Scientist: The target is a DRBM domain-containing protein from Bacteroidota, possibly just one domain of it: MKTENFTEELHDVQGIKIRVITYQIGNEHYCHVYNLDPGAVIARAGSSTKDLAKQRALQKAKQRLLSATGNH

The starting binder is a nanobody: DVQLQESGGGSVQAGGSLTLSCTASGLTSDFNLLGWYRQAPGKERELIATIPINGNTVYKDSVQGRFIITRDNTGDNTKSTVTLQMNRLKPEDTAVYYCNTLNILRDRFTWGQGTRVTVSS

With both chains numbered sequentially, how does it sit?

Colleague: It lies across the target's strands and adjoining loops. In CDR3, Ile104 rests against target Phe6, Ile21, Tyr23 and His32, while Asp107 pairs with target Arg44. CDR1 reaches the target's N-terminus, CDR2 covers its Phe6, Glu8 and Leu10, and framework Tyr37 and Leu47 meet its Leu36. All structures and outcomes here are computed predictions, unverified by measurement.

Scientist: Is Leu102 to Tyr, in CDR3, bad news for binding?

Colleague: Yes, predicted binding weakens. Leucine lies against target Tyr34, whereas the tyrosine variant has no reliable placement. The ring may be too bulky.

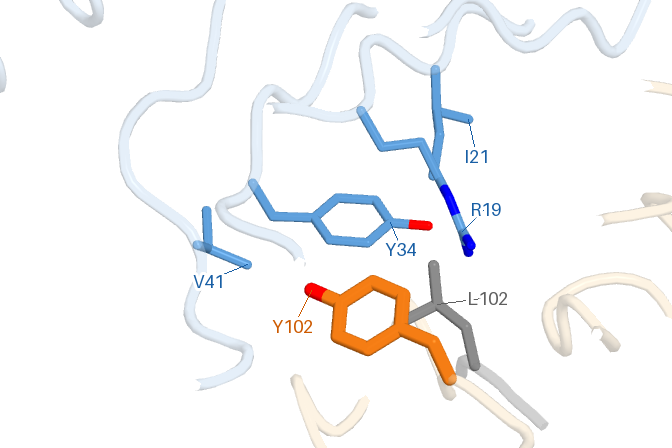
Leu102 to Tyr, with the old side chain gray, the new one orange, and target Arg19, Ile21, Tyr34 and Val41 blue. Only one of the repeated predictions is pictured each time, with dashes for its possible hydrogen bonds; only those that persist from model to model count as bonds in the text.

Scientist: Is binding preserved with Phe31 to Ile in CDR1 and Ile53 to Pro in CDR2?

Colleague: Preserved and improved, in the prediction, so this becomes the incumbent. Position 31 gives up target Met1 and only grazes Thr3, but Pro53 meets target Phe6, where isoleucine had no lasting contact. That gain may outweigh the loss, though neither mutation is isolated.

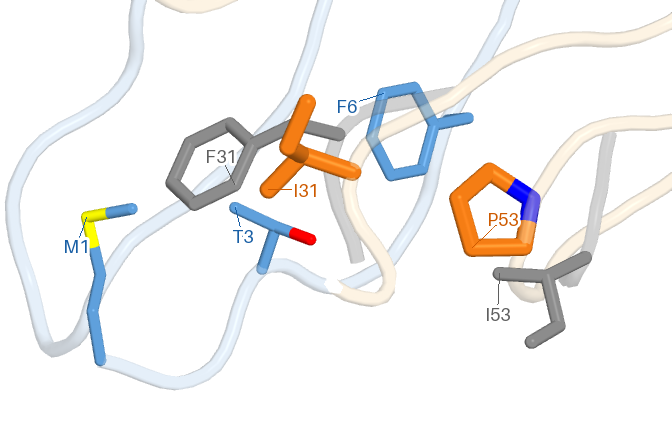
Phe31 to Ile and Ile53 to Pro, with target Met1, Thr3 and Phe6.

Scientist: Describe the change in predicted affinity from Ile104 to Met.

Colleague: Predicted affinity falls. Both side chains touch target Ile21, Tyr23, His32 and Tyr34, so the contacts don't explain it. Flexible methionine may cost more to hold still.

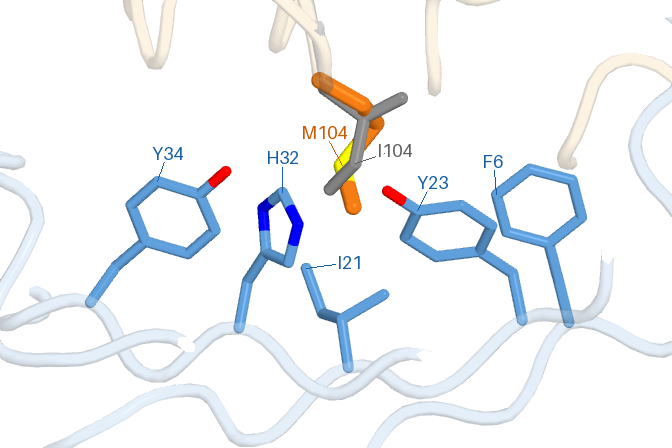
Ile104 to Met, with target Ile21, Tyr23, His32 and Tyr34.

Scientist: Does Asn54 to Ala, in CDR2, retain less affinity than the incumbent?

Colleague: Yes, it is predicted to retain less. Asparagine hydrogen-bonds to the target's Thr3 backbone and leans on its Glu4. Alanine only brushes target Phe6, and the missing bond probably matters.

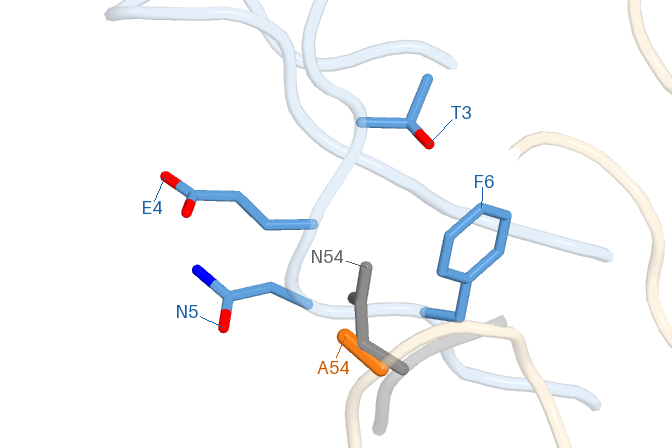
Asn54 to Ala, with target Thr3, Glu4 and Phe6.

Scientist: True or false: Thr50 to Val, in CDR2, changes binding very little.

Colleague: False; modelled binding deteriorates. Both residues just skim target Glu8 and Arg19. Valine swaps a hydroxyl for a methyl, which plausibly suits those charged neighbours less.

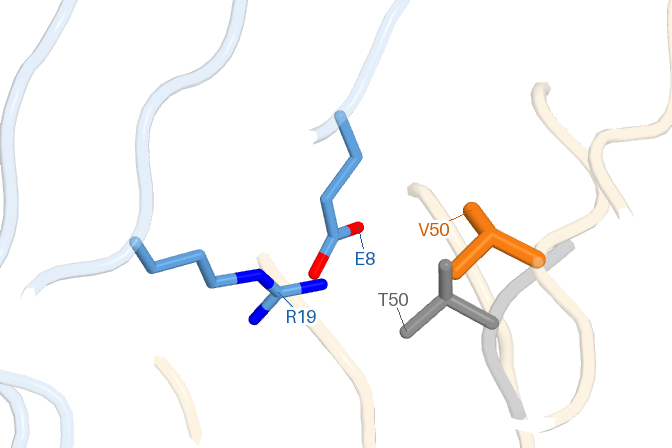
Thr50 to Val, with target Glu8 and Arg19.

Scientist: Do Ile104 to Val and Asp107 to Met make the binder stickier?

Colleague: No, less sticky, by prediction. Val104 keeps target Tyr23 and gains Phe6, but loses Ile21, His32 and Tyr34. Met107 still touches the target, without aspartate's hydrogen bonds to its His32 and Tyr34 or the salt bridge to its Arg44. Either mutation could be responsible.

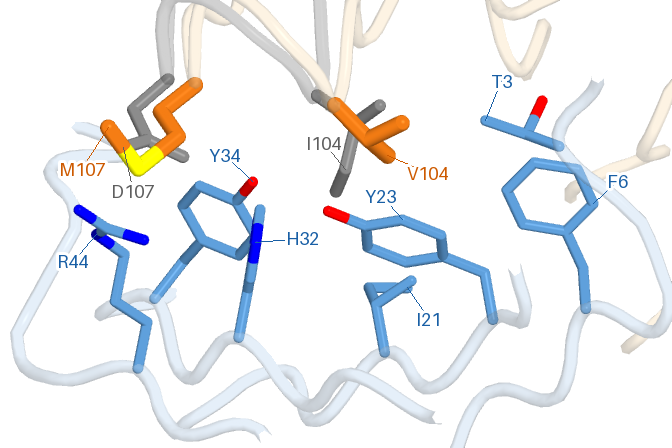
Ile104 to Val and Asp107 to Met, with target Tyr23, His32, Tyr34 and Arg44.

Scientist: Is Thr50 to Tyr bad news?

Colleague: Yes, very bad news for predicted binding. No dependable pose emerges, suggesting that threonine's spot beside target Glu8 and Arg19 cannot house a ring.

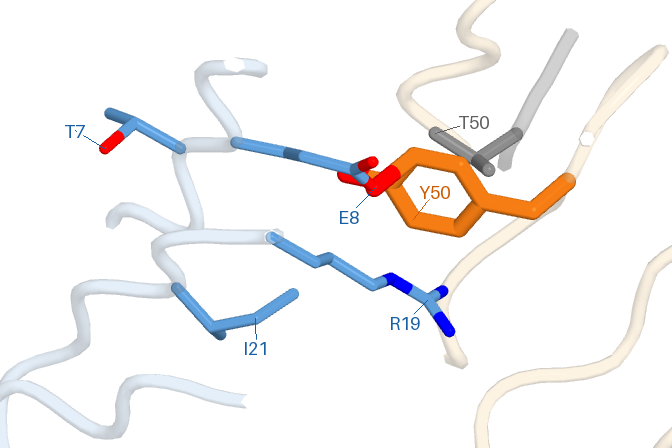
Thr50 to Tyr, with target Glu8 and Arg19.

Scientist: Is binding preserved with Leu102 to Met and Asp107 to Leu?

Colleague: No, computed binding is reduced. Position 102 loses target Arg19, and Leu107 trades aspartate's hydrogen bonds and salt bridge for a backbone bond to target Val41. Binder Trp111 gains a bond to target Leu36, but Ile104 slips off target His32 and Tyr34. The new bonds apparently don't compensate.

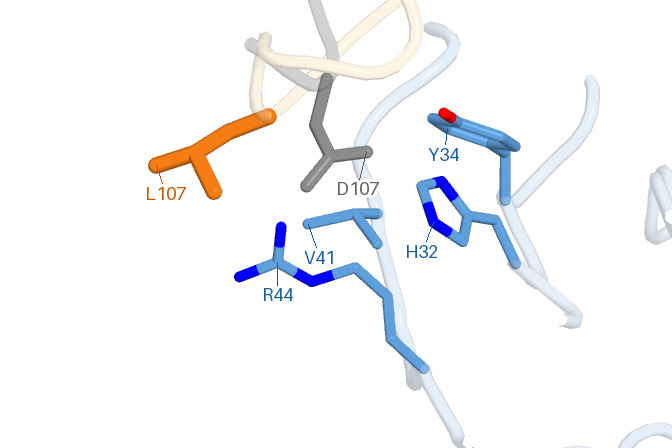
Asp107 to Leu, with target His32, Tyr34, Val41 and Arg44.

Scientist: Describe the effect of Asn54 to Tyr with Asn56 to Ile, both in CDR2.

Colleague: Predicted affinity falls. Tyr54 rests on target Lys2 instead of bonding to Thr3, and position 56 loses its faint touch on target Phe6. Binder Tyr37 gains packing against target Arg19. The lost hydrogen bond is again a suspect.

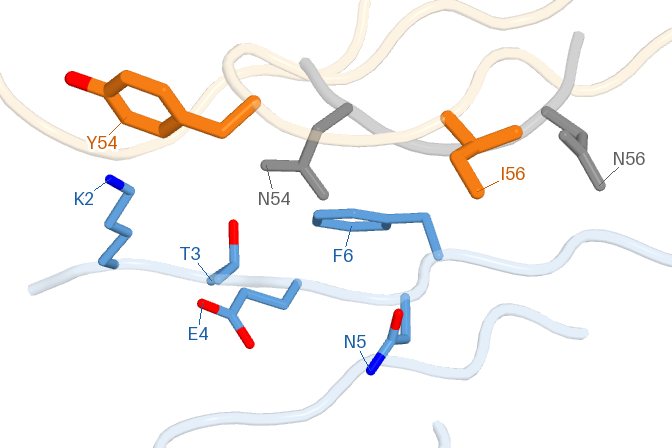
Asn54 to Tyr and Asn56 to Ile, with target Lys2, Thr3 and Phe6.

Scientist: Does Pro52 to Glu, in CDR2, retain less affinity?

Colleague: Yes, less is expected. Either residue contacts target Phe6, while binder Ile104 loses target Tyr34. A charge may suit the Phe6 ring poorly, or proline may help shape the loop.

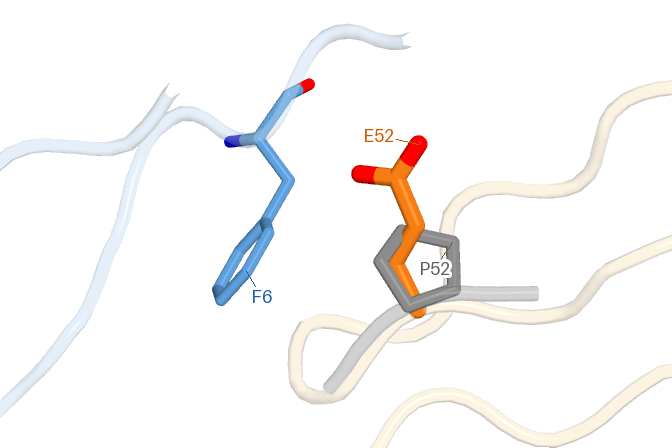
Pro52 to Glu, with target Phe6.

Scientist: True or false: Asp107 to Ser changes binding very little.

Colleague: False; predicted binding deteriorates. Serine hydrogen-bonds to target Arg44, but the salt bridge goes, along with the contacts to target His32, Tyr34 and Val41. This single mutation suggests that polarity alone cannot replace the carboxylate's charge and reach.

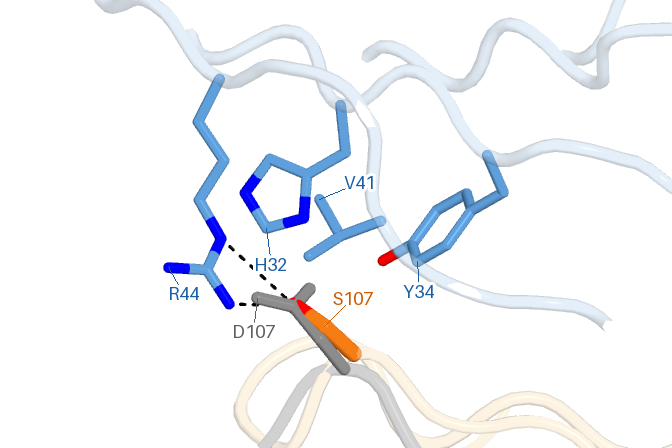
Asp107 to Ser, with target His32, Tyr34, Val41 and Arg44.

Scientist: Do Asn54 to Ile and, in CDR3, Phe109 to Trp make it stickier?

Colleague: No, it is modelled as less sticky. Trp109 keeps target Arg19, Tyr34 and Gly39, adds Asn35 and Leu36, and bonds to Gly39's backbone. However, position 54 loses its bond to target Thr3, and Ile104 loses target His32 and Tyr34. Gains at one spot can come with losses elsewhere.

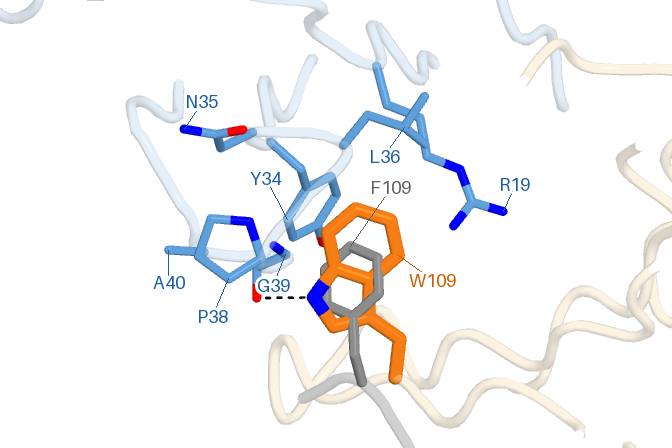
Phe109 to Trp, with target Tyr34, Asn35, Leu36 and Gly39.

Scientist: Is Leu33 to Phe, in CDR1, bad news?

Colleague: No, it's good news for predicted binding, and it joins the incumbent. Both residues contact target Phe6 and Ile21, though the ring may fill that hydrophobic patch better. In the framework, Tyr37 gains a hydrogen bond to the target's Leu36 backbone and Arg45 a salt bridge to target Asp37, while Glu44 loses one to target Lys17.

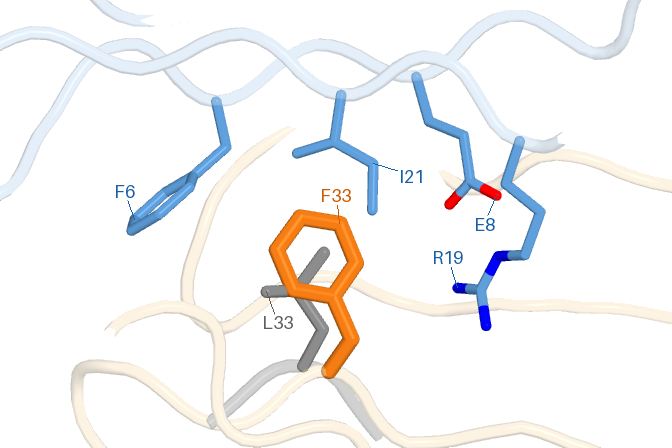
Leu33 to Phe, with target Phe6, Glu8, Arg19 and Ile21.

Scientist: Is binding preserved with Ile104 to Leu and Phe109 to Trp?

Colleague: No, predicted binding is greatly reduced. In the incumbent, Ile104 sits on target Phe6, Ile21 and Tyr23, and Phe109 on target Tyr34 and Gly39. The variant cannot be placed reliably, so contacts can't show which mutation is to blame.

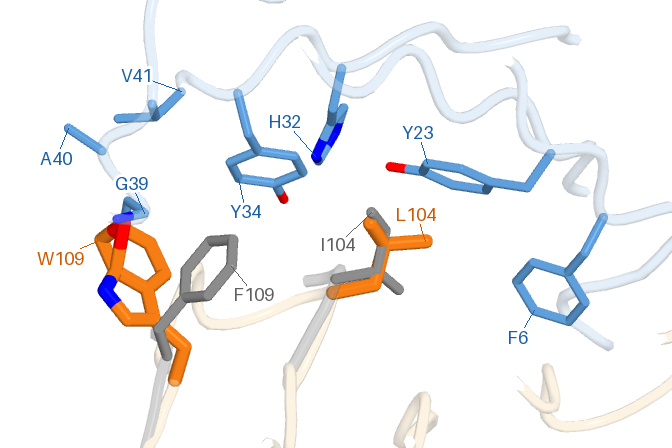
Ile104 to Leu and Phe109 to Trp, with target Phe6, Tyr23, Tyr34 and Gly39.

Scientist: Describe what Ile104 to Met does now that the binder has Phe33.

Colleague: Predicted affinity falls steeply. Met104 keeps isoleucine's contacts and adds packing on target His32 and a backbone hydrogen bond to target Tyr34. Binder Trp111 loses its bond to target Pro38, but that hardly explains so large a drop.

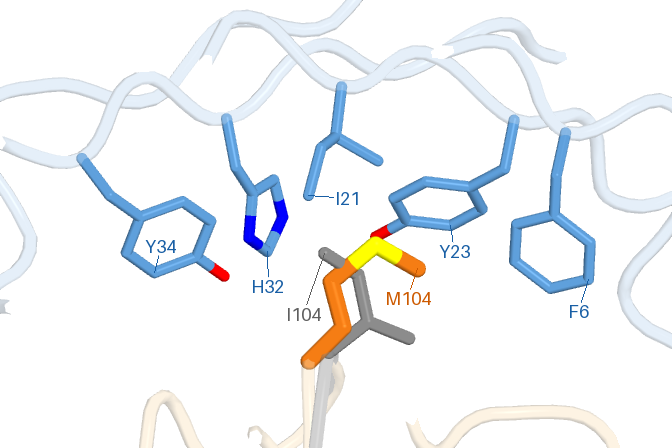
Ile104 to Met, with target Phe6, Ile21, Tyr23, His32 and Tyr34.

Scientist: Does Ile31 to Thr with Ile104 to Tyr retain less affinity?

Colleague: Yes, computed affinity is lower. Position 31 lets go of target Thr3, while Tyr104 bonds to it and leaves target Ile21. Hydrogen bonds appear elsewhere, but the framework's links to the target's Leu36 backbone and Asp37 vanish. Perhaps the pair shifts how the binder sits.

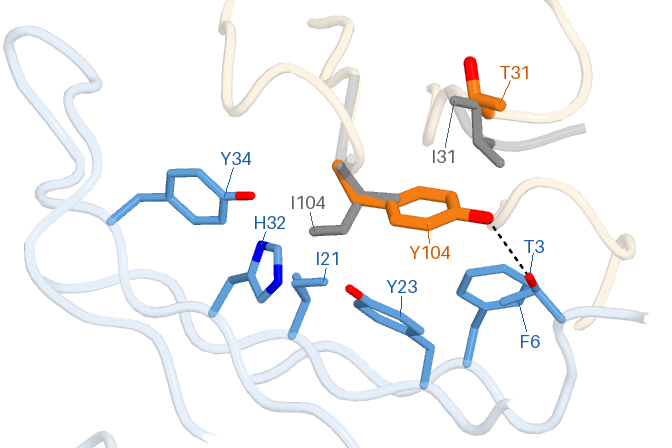
Ile104 to Tyr and Ile31 to Thr, with target Thr3, Phe6, Ile21 and Tyr23.

Scientist: True or false: Val58 to Thr, in CDR2, changes binding very little.

Colleague: True, as predicted, and the incumbent stays. Valine lies against target Glu8 and Leu10, whereas threonine only grazes Glu8. Binder Thr50 also loses a bond to target Arg19, and Leu105 its contact with target Tyr23. The contacts don't explain why this costs so little.

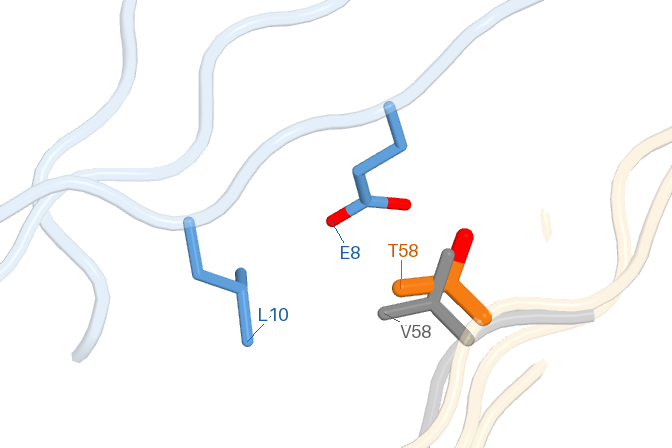
Val58 to Thr, with target Glu8 and Leu10.

Scientist: Does Ile104 to Pro make the binder stickier?

Colleague: Yes, stickier in the prediction, and it is carried forward. Proline gives up target Phe6 but keeps Ile21, Tyr23 and the backbone hydrogen bond to His32. Binder Ile31 now reaches target Phe6, Phe33 meets target Glu8, and Asn100 bonds to target Arg19, though Trp111 loses its bond to target Pro38. Proline may hold CDR3 in a shape that fits.

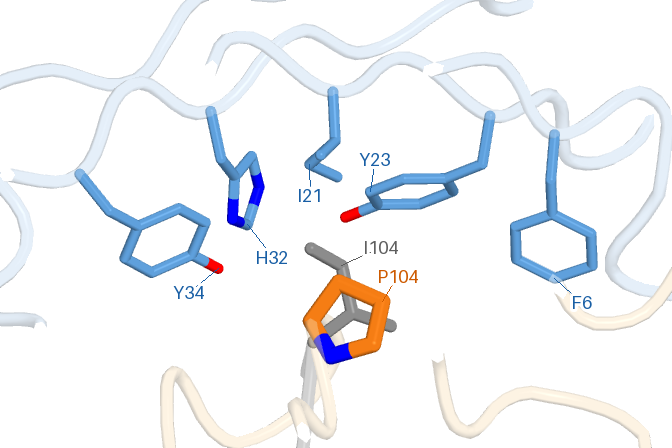
Ile104 to Pro, with target Phe6, Ile21, Tyr23 and His32.

Scientist: Are Ile31 to Leu and Thr50 to His bad news?

Colleague: Yes, predicted binding is far worse, with no trustworthy pose. In the incumbent, Ile31 touches target Thr3 and Phe6, and Thr50 hydrogen-bonds to target Glu8 and Arg19. Crowding by histidine would fit the tyrosine result at 50, but Leu31 may contribute.

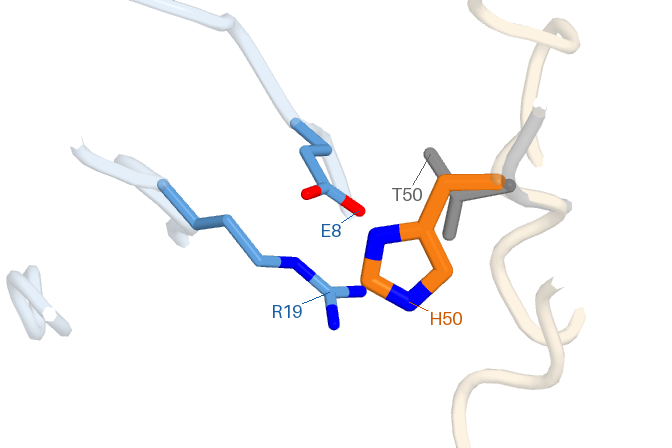
Thr50 to His laid onto the earlier design's pose, with target Glu8 and Arg19.

Scientist: Which design is best overall?

Colleague: The one carrying Phe31 to Ile, Leu33 to Phe, Ile53 to Pro and Ile104 to Pro: DVQLQESGGGSVQAGGSLTLSCTASGLTSDINFLGWYRQAPGKERELIATIPPNGNTVYKDSVQGRFIITRDNTGDNTKSTVTLQMNRLKPEDTAVYYCNTLNPLRDRFTWGQGTRVTVSS

It is predicted to bind far better than the start, with a confidently modelled interface.

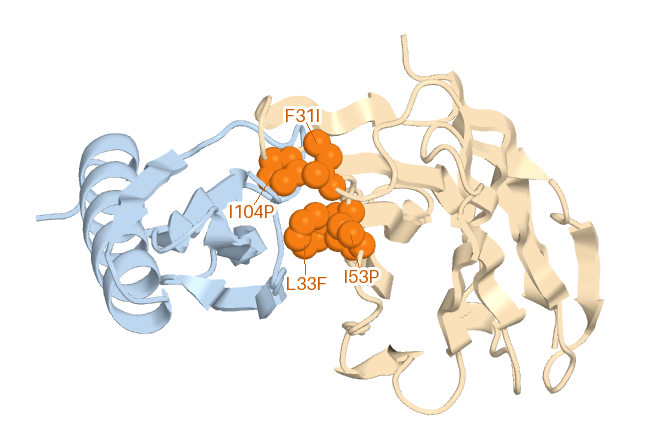
The final complex, with the target pale blue, the binder pale orange and side chains that differ from the start as orange spheres.

Scientist: What does this target want from a binder?

Colleague: The predictions favor closely fitting nonpolar residues over the target's Phe6, Ile21 and Tyr23: phenylalanine at binder position 33, proline at 52 and 104, and Ile31 with Pro53 as a pair. Binder Leu102 and Phe109 cover target Tyr34.

Around these, they favor specific polar partners: aspartate at 107 for target His32, Tyr34 and Arg44, small, hydroxyl-bearing threonine at 50 for target Glu8 and Arg19, and asparagine at 54, although its bond to target Thr3 is absent from the final model. Framework Tyr37 and Arg45 hold the target's Leu36 and Asp37, and position 58 accepts valine or threonine.

They argue against rings at 50, tyrosine at 102, glutamate at 52, methionine at 104 and removing the charge at 107. Leucine or tyrosine at 104 and tryptophan at 109 also fare poorly, though each appears only alongside another mutation.